The chemical problem at this site on the ABM domain-containing protein from the Bacteroidota/Chlorobiota group was to satisfy two unlike surfaces at once: a strand offering backbone hydrogen bonds, and an adjoining pocket of aromatic and aliphatic side chains with a partly polar rim. All structures, and the effect of every sequence change, were computed rather than measured.

Target sequence: MSIEYIRFKIGEEHQFNFVQAIREACKIIAAYPECLNYEIIQCEEDTTLFVWRIAWTSTDAHLNGFRKDKIFEPFYQLMQPFISFIQEMNHYNKIV

Starting 84-residue minibinder: SFEEIEEEVEEELEERLEEAAEKFEEENGRAALGNGSLIKLFLSKLERVGYSILRKYRKRYGFSEEELERLENLKDKVISSYFF

Modelled complex:
Amino acid sequence: MSIEYIRFKIGEEHQFNFVQAIREACKIIAAYPECLNYEIIQCEEDTTLFVWRIAWTSTDAHLNGFRKDKIFEPFYQLMQPFISFIQEMNHYNKIV
Amino acid sequence: SFEEIEEEVEEELEERLEEAAEKFEEENGRAALGNGSLIKLFLSKLERVGYSILRKYRKRYGFSEEELERLENLKDKVISSYFF
């Protein structure tokens, strides 16, 4: 199991569109068999900061499965405007 | 045909963008995407390569407005595959 951790910094003027897009994008990834679960959370101390946590069956299933699947096309069309707001995009192993 | 050219463009995008991504990782390390400034730089480098490829084909073939839009969408698709 691999945890994808995408941190965004989304200015207030962009947040409505970001949340609308990510709600639809989450429906897409939830339908993908190798996506185990997801959540999108907003920082209380700084409301411009968001984290998208996606659990994949493996890093390979994410990078060579989901990203290369035809389902990726509607996903990238929703999320493309927000690529420049990404502050981190890494895979993590659960330690505890 | 345009479809044959579109396939050629996609193949070149895939090859050249992968080379750029490998070079970026080599220069900046495997953990580069833990830094927002490096993520923006990565996107900028991929966009520069993608734009250069499209400009080359545009000079060669003289595409319609619809054909240019399809090629721009193709570029955006391949670049986006390096994110999320």

In the starting complex, binder Leu33 and Gly36 formed main-chain hydrogen bonds with target Met89 and Gln87, respectively. The binder's fourth helix lay along target Tyr76 and Gln80, and its terminal Phe84 reached into the pocket. Each variant was built from, and compared with, the incumbent, meaning the best design up to that point.

Following p.Phe84Thr, the complex was predicted to be far less stable. Binder Phe84 had rested among target Ile6, Phe8, Phe75, Met79, Ile83 and Ile86, with its backbone hydrogen-bonded to target His62. The threonine variant could not be placed reliably on the target. A small, polar side chain presumably left much of this hydrophobic pocket unfilled, and the change was discarded.

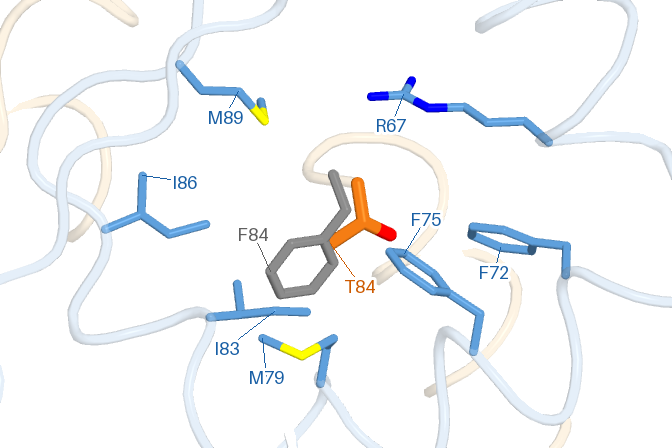
The p.Phe84Thr change, with the old side chain in gray, the new one in orange and target residues, including Phe75, Met79, Ile83 and Ile86, in blue. Here and below, any dashes link polar atoms that lie close in one sampled model; a bond that most other predictions lack is treated as absent in the text.

The p.Ile39Phe change severely compromised predicted affinity. From the binder's third helix, Ile39 had lain against target Ile86, Gln87 and Glu88; phenylalanine kept the first of these contacts but traded the others for target Met89. The larger, rigid ring may have fitted poorly where the binder closely approached the strand. The starting design remained the incumbent.

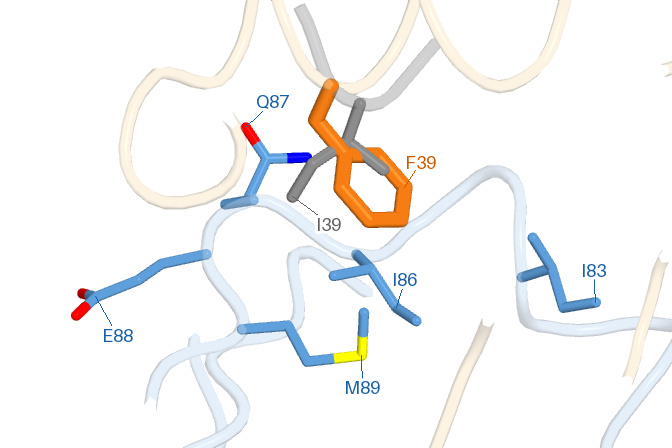
The p.Ile39Phe change beside target Ile86, Gln87, Glu88 and Met89.

When p.Leu33Phe, p.Ser80Ala and p.Phe84Ile were tried together, modelled binding held steady. Binder Phe33 added packing against target Met89 and a backbone hydrogen bond to target Asn90, while binder Ala80 still met target Tyr76. Binder Ile84 gave up target Ile6, Phe8 and Ile86 for Phe72 and Tyr76. Elsewhere, binder Ile39 and Phe42 reached target Met89, and binder Lys77 reached target Phe72. These gains may have offset shallower filling of the pocket, but the variant was not adopted.

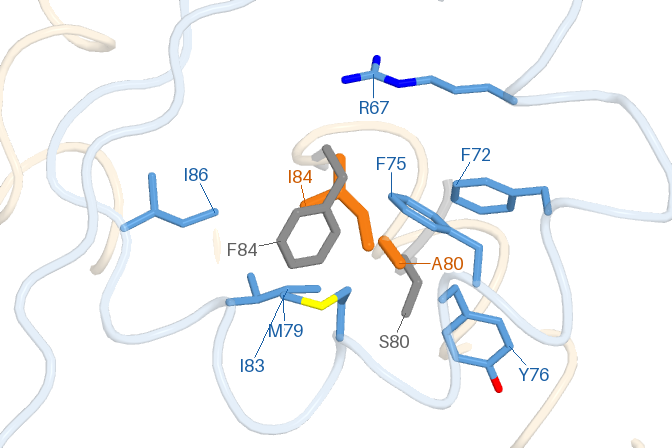
The p.Phe84Ile and p.Ser80Ala changes near target Phe72, Phe75, Tyr76, Met79 and Ile83.

The predicted interaction between the target and the variant carrying p.Gly34Ser, p.Asn35Ser and p.Phe84Arg suffered greatly. Binder Gly34 and Asn35 had only grazed the target strand around Gln87, whereas binder Phe84 had occupied the pocket. No dependable bound arrangement emerged, and the variant was dropped. The cost of burying a charge was a likely cause, although the serines could also have contributed.

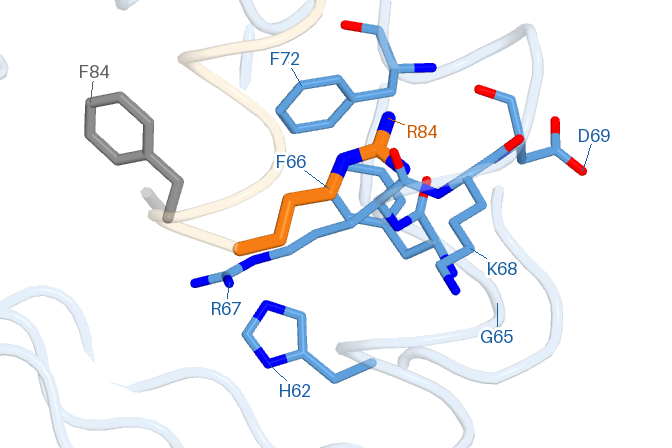
The p.Phe84Arg change, with the variant laid onto the earlier design's pose, near target His62, Phe66, Arg67 and Phe72.

Once p.Tyr82Gln was made, the binder was expected to grip the target more loosely than the incumbent did. At this position in the binder's fourth helix, both side chains made only marginal contact with target Arg67 and Met89, so the contacts did not explain the loss. Tyrosine was retained.

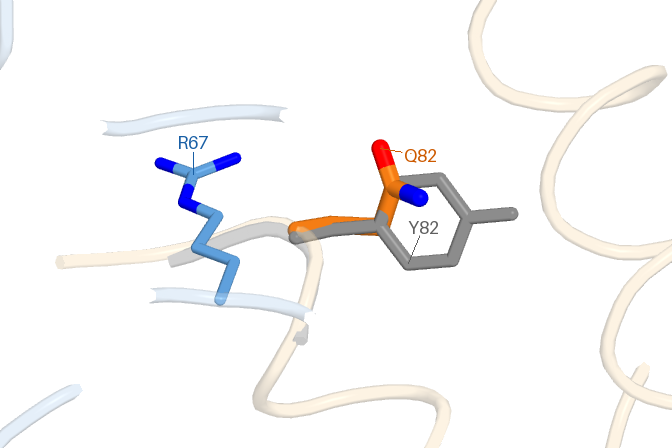
The p.Tyr82Gln change beside target Arg67.

For p.Asp76Glu with p.Phe84Tyr, the computed verdict was destabilizing for binding. Binder Asp76 had packed against and hydrogen-bonded to target Gln80, but the longer glutamate merely brushed target Tyr76. Binder Tyr84 preserved the pocket contacts, adding target Trp52 and hydrogen bonds to the backbone of target Met79 and Ile83. Either the lost rim contact or the cost of stripping water from a hydroxyl may have outweighed those additions. Neither change was kept.

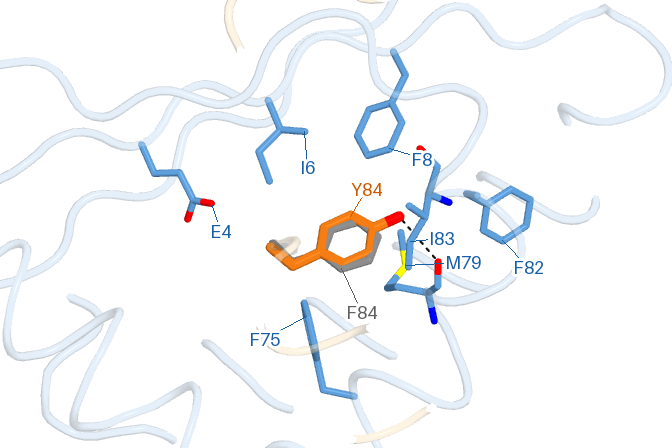
The p.Phe84Tyr change among target Ile6, Phe8, Phe75, Met79 and Ile83.

Following p.Leu33Phe, p.Asn35Asp and p.Lys40Arg, the modelled complex was more stable. Phe33, in the binder's second helix, kept the main-chain hydrogen bond with target Met89 and now also packed against that residue, a pairing that suits aromatic rings and methionine. Binder Arg40 settled against target Ser84, which lysine had scarcely reached, while binder residue 35 stayed at the fringe of target Gln87. The added packing plausibly helped, though no single change could be credited. This variant became the incumbent.

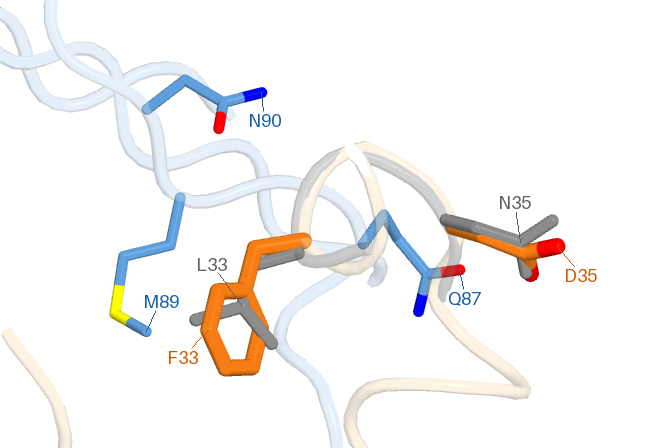
The p.Leu33Phe and p.Asn35Asp changes alongside target Gln87, Met89 and Asn90.

The p.Glu7Lys and p.Leu43Tyr changes together boosted predicted affinity. Residue 7, in the binder's first helix, had no persistent contact with the target in either form, and binder Tyr43 lay against target Ile83 as leucine had. A broader aromatic face or the altered overall charge might have mattered, but the contacts did not account for the gain. Both changes were carried forward.

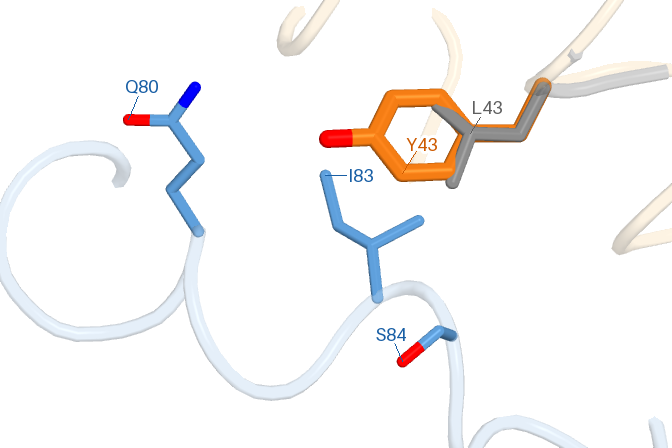
The p.Leu43Tyr change near target Gln80, Ile83 and Ser84.

When p.Ser80Thr was tried, modelled binding rose. In the binder's fourth helix, Ser80 had touched only target Tyr76, whereas threonine also reached target Phe72 and Ile83. Nearby, binder Lys77 gained a salt bridge with target Glu73, and binder Ser81 came against target Phe72. The extra methyl group probably filled a small hydrophobic gap and seated the helix more closely. The variant became the incumbent.

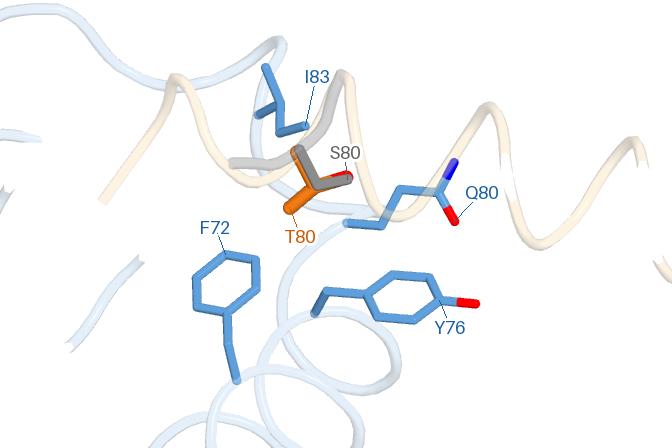
The p.Ser80Thr change among target Phe72, Tyr76, Gln80 and Ile83.

The computed interaction between the target and the p.Phe84Ile variant suffered heavily. Isoleucine again lost target Ile6, Phe8 and Ile86 and shifted toward target Phe72 and Tyr76. The salt bridge from binder Lys77 also disappeared, as did the contacts of binder Arg40 with target Ser84 and of binder Thr80 with target Phe72. The short, branched side chain apparently could not replace the ring here, suggesting that its earlier tolerance depended on the accompanying changes or the different background. Phenylalanine stayed.

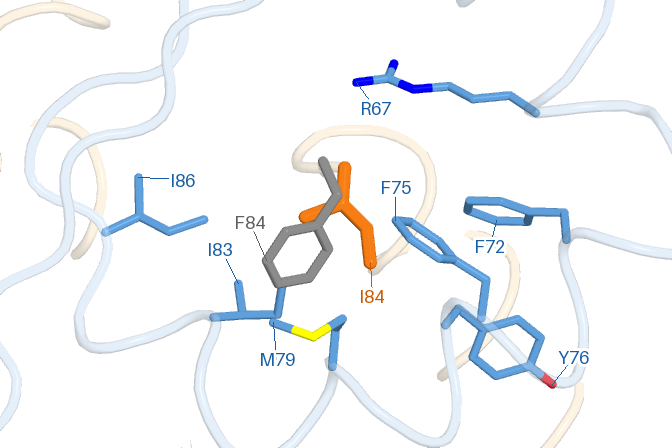
The p.Phe84Ile change with target Phe72, Phe75, Tyr76, Met79, Ile83 and Ile86.

Once p.Asp35Asn and p.Lys77Met were made, the binder was predicted to hold the target about as tightly as the incumbent did. Restoring binder Asn35 left the glancing contact with target Gln87 unaltered. Binder Met77 replaced the salt bridge to target Glu73 with simple packing and still lay on target Tyr76, which suggested that the charge pair was dispensable. The incumbent was unchanged.

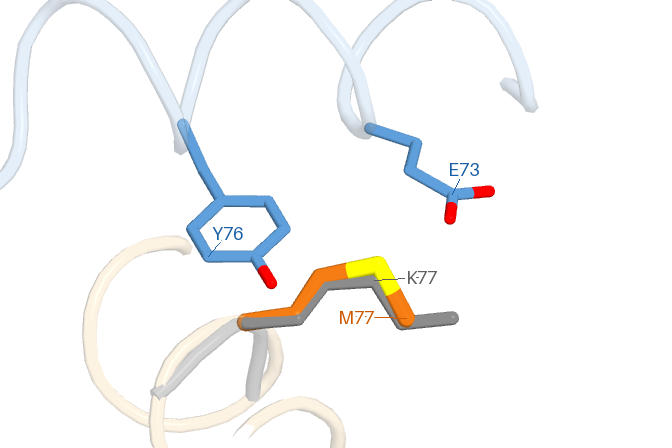
The p.Lys77Met change beside target Glu73 and Tyr76.

For p.Lys77Arg, the predicted verdict was neutral for binding. Like lysine, arginine formed a salt bridge with target Glu73 and rested against target Tyr76. The two long, positively charged side chains seemed interchangeable here, and lysine was kept.

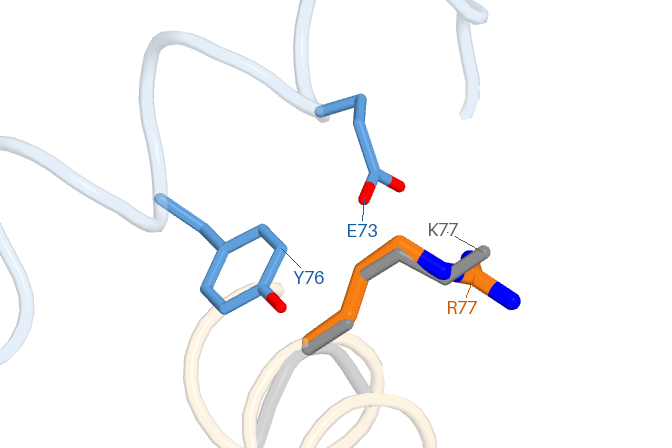
The p.Lys77Arg change beside target Glu73 and Tyr76.

Following p.Asp76Phe, p.Ser81His and p.Phe84Tyr, the computed complex was much less stable. Binder Phe76 still touched target Gln80 but lost the hydrogen bond, and binder residue 81 left target Phe72 to pack and hydrogen-bond with target Arg67. Binder Tyr84 again reached target Trp52 and bonded to the backbone of target Met79 and Ile83, but lost target Ile6. Binder Tyr43 gained a hydrogen bond to target Gln80, while binder Asn73 lost its backbone bond to target Tyr76. The new polar contacts apparently did not repay what was disturbed, although blame could not be apportioned. The variant was rejected.

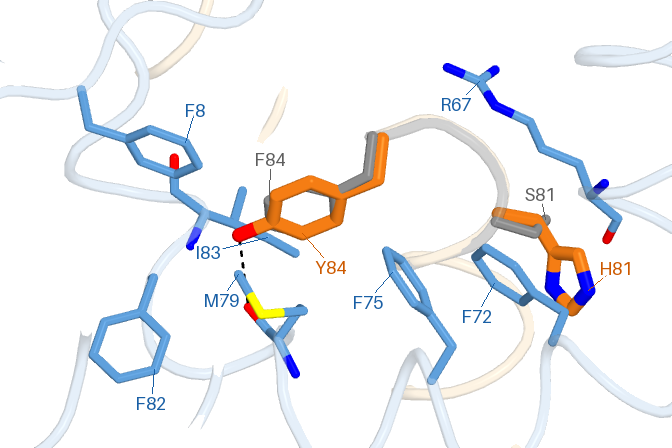
The p.Phe84Tyr and p.Ser81His changes near target Phe8, Arg67, Phe72, Met79 and Ile83.

The p.Glu6Tyr and p.Tyr82Phe changes spared predicted affinity. Binder residue 6 made no lasting target contact before or after, and binder Phe82 skimmed target Arg67 and Met89 as tyrosine had. Set beside the earlier glutamine result, this suggested that the ring mattered more than its hydroxyl, perhaps by supporting the binder's own fold. Neither change was adopted.

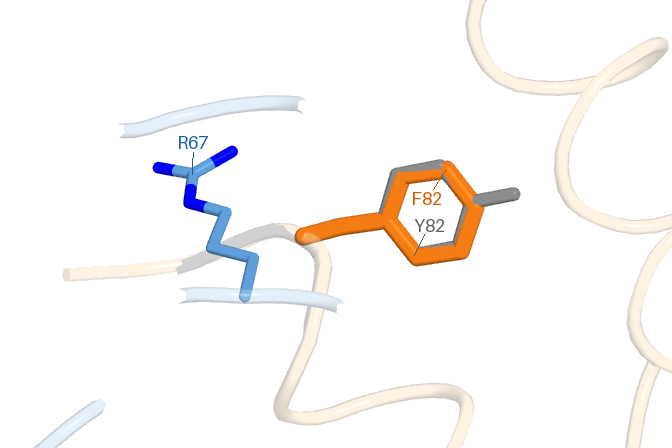
The p.Tyr82Phe change beside target Arg67.

When p.Arg30Met, p.Ile39Thr and p.Phe84Met were tried, modelled binding dropped sharply. In the incumbent, Arg30 had hardly reached target Asn90, Ile39 had lain against target Ile86 and Glu88, and Phe84 had filled the pocket. The variant's position on the target was too uncertain to assign contacts. A more polar threonine and a flexible methionine may have weakened both hydrophobic patches at once, and the incumbent stood.

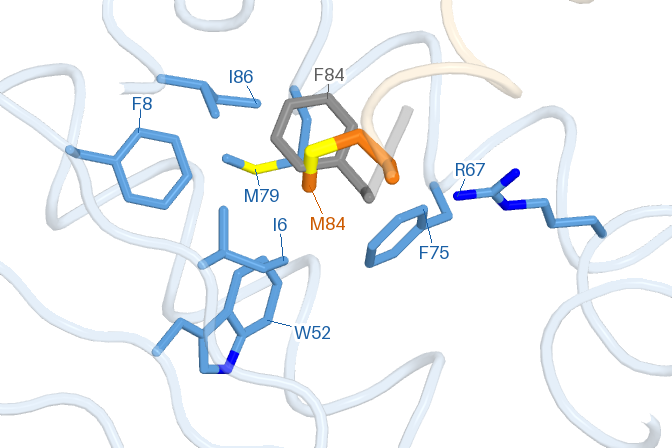
The p.Phe84Met change with target Ile6, Phe8, Trp52, Phe75, Met79 and Ile86.

The predicted interaction between the target and the variant combining p.Glu6Tyr, p.Lys77Met and p.Tyr82Phe was essentially unaffected. Binder Met77 again exchanged the salt bridge for packing with target Glu73 while keeping target Tyr76. Binder Tyr6 found no steady partner on the target, and binder Phe82 remained peripheral. This agreed with the earlier variants containing these changes, and none was carried forward.

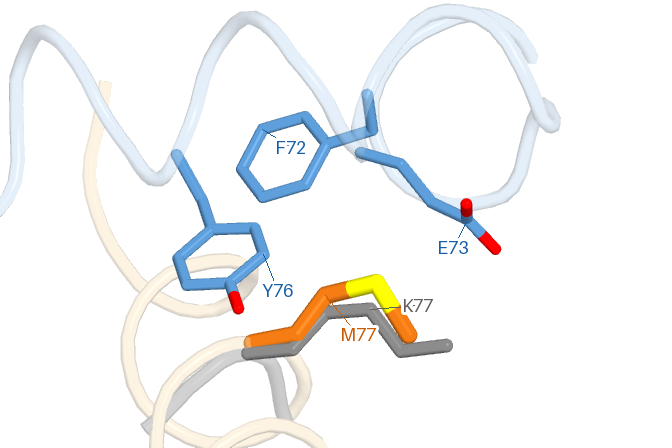
The p.Lys77Met change near target Phe72, Glu73 and Tyr76.

Once p.Asp35Tyr and p.Tyr43Ile were made, the binder was expected to grip far more loosely than the incumbent did. In the binder loop where aspartate had only grazed target Gln87, Tyr35 pressed against target Met89, Asn90 and His91, while binder Ile43 still met target Ile83. However, binder Phe33 lost its packing with target Met89, binder Arg40 left target Ser84, and binder Asp76 lost its hydrogen bond to target Gln80. Added bulk in the loop, reduced bulk in the helix, or both may have shifted the binder. The changes were discarded.

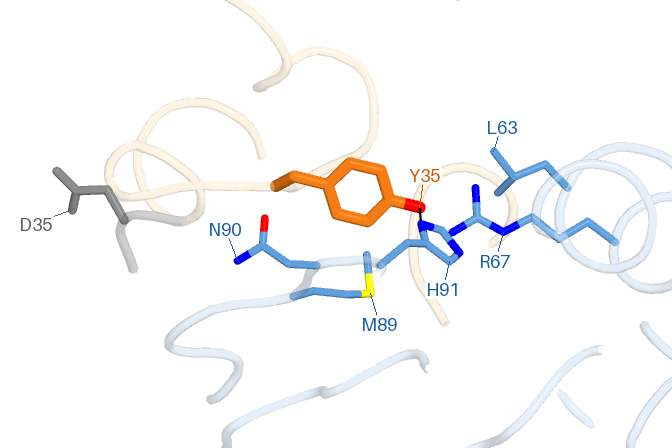
The p.Asp35Tyr change, with the old binder laid onto the new pose, near target Met89, Asn90 and His91.

The best design overall carried p.Glu7Lys, p.Leu33Phe, p.Asn35Asp, p.Lys40Arg, p.Leu43Tyr and p.Ser80Thr. Its interface was modelled with confidence, and its predicted binding was far better than that of the starting design.

Final sequence: SFEEIEKEVEEELEERLEEAAEKFEEENGRAAFGDGSLIRLFYSKLERVGYSILRKYRKRYGFSEEELERLENLKDKVITSYFF

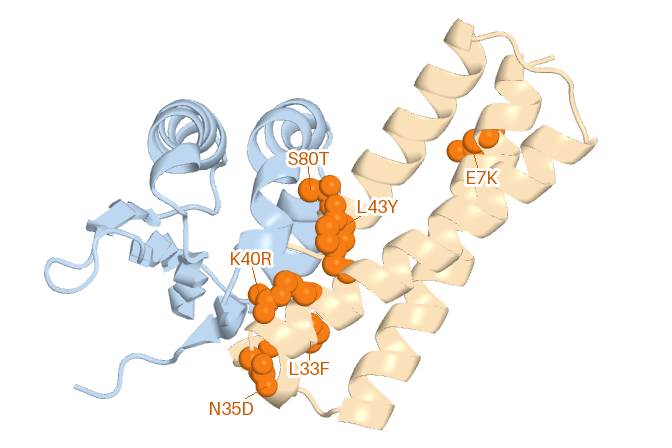
The whole final complex, with the target in pale blue, the binder in pale orange and side chains that differ from the start as orange spheres.

Taken together, the predictions favored a binder that anchored Phe84 in the pocket formed by target Ile6, Phe8, Phe75, Met79, Ile83 and Ile86, with binder Phe83 covering target Ile83, Ile86 and Met89 alongside. At the strand, they favored main-chain pairing through binder residues 33 and 36 and a branched aliphatic Ile39. Binder Phe33, Arg40 and Tyr43 accompanied gains, though none was tested alone. On the binder's fourth helix, the preferred arrangement had a small, methyl-bearing Thr80 against target Phe72, Tyr76 and Ile83, and kept binder Asp76 hydrogen-bonded to target Gln80. Binder position 77 accepted a long side chain with or without positive charge, and position 82 accepted either tyrosine or phenylalanine.

The predictions disfavored phenylalanine at binder position 39, glutamine at 82, and tyrosine at 35 combined with isoleucine at 43. Above all, they argued against replacing binder Phe84: every variant that did so fared worse, except one in which other changes may have compensated, and extra hydrogen bonds in that pocket never came with better predicted binding.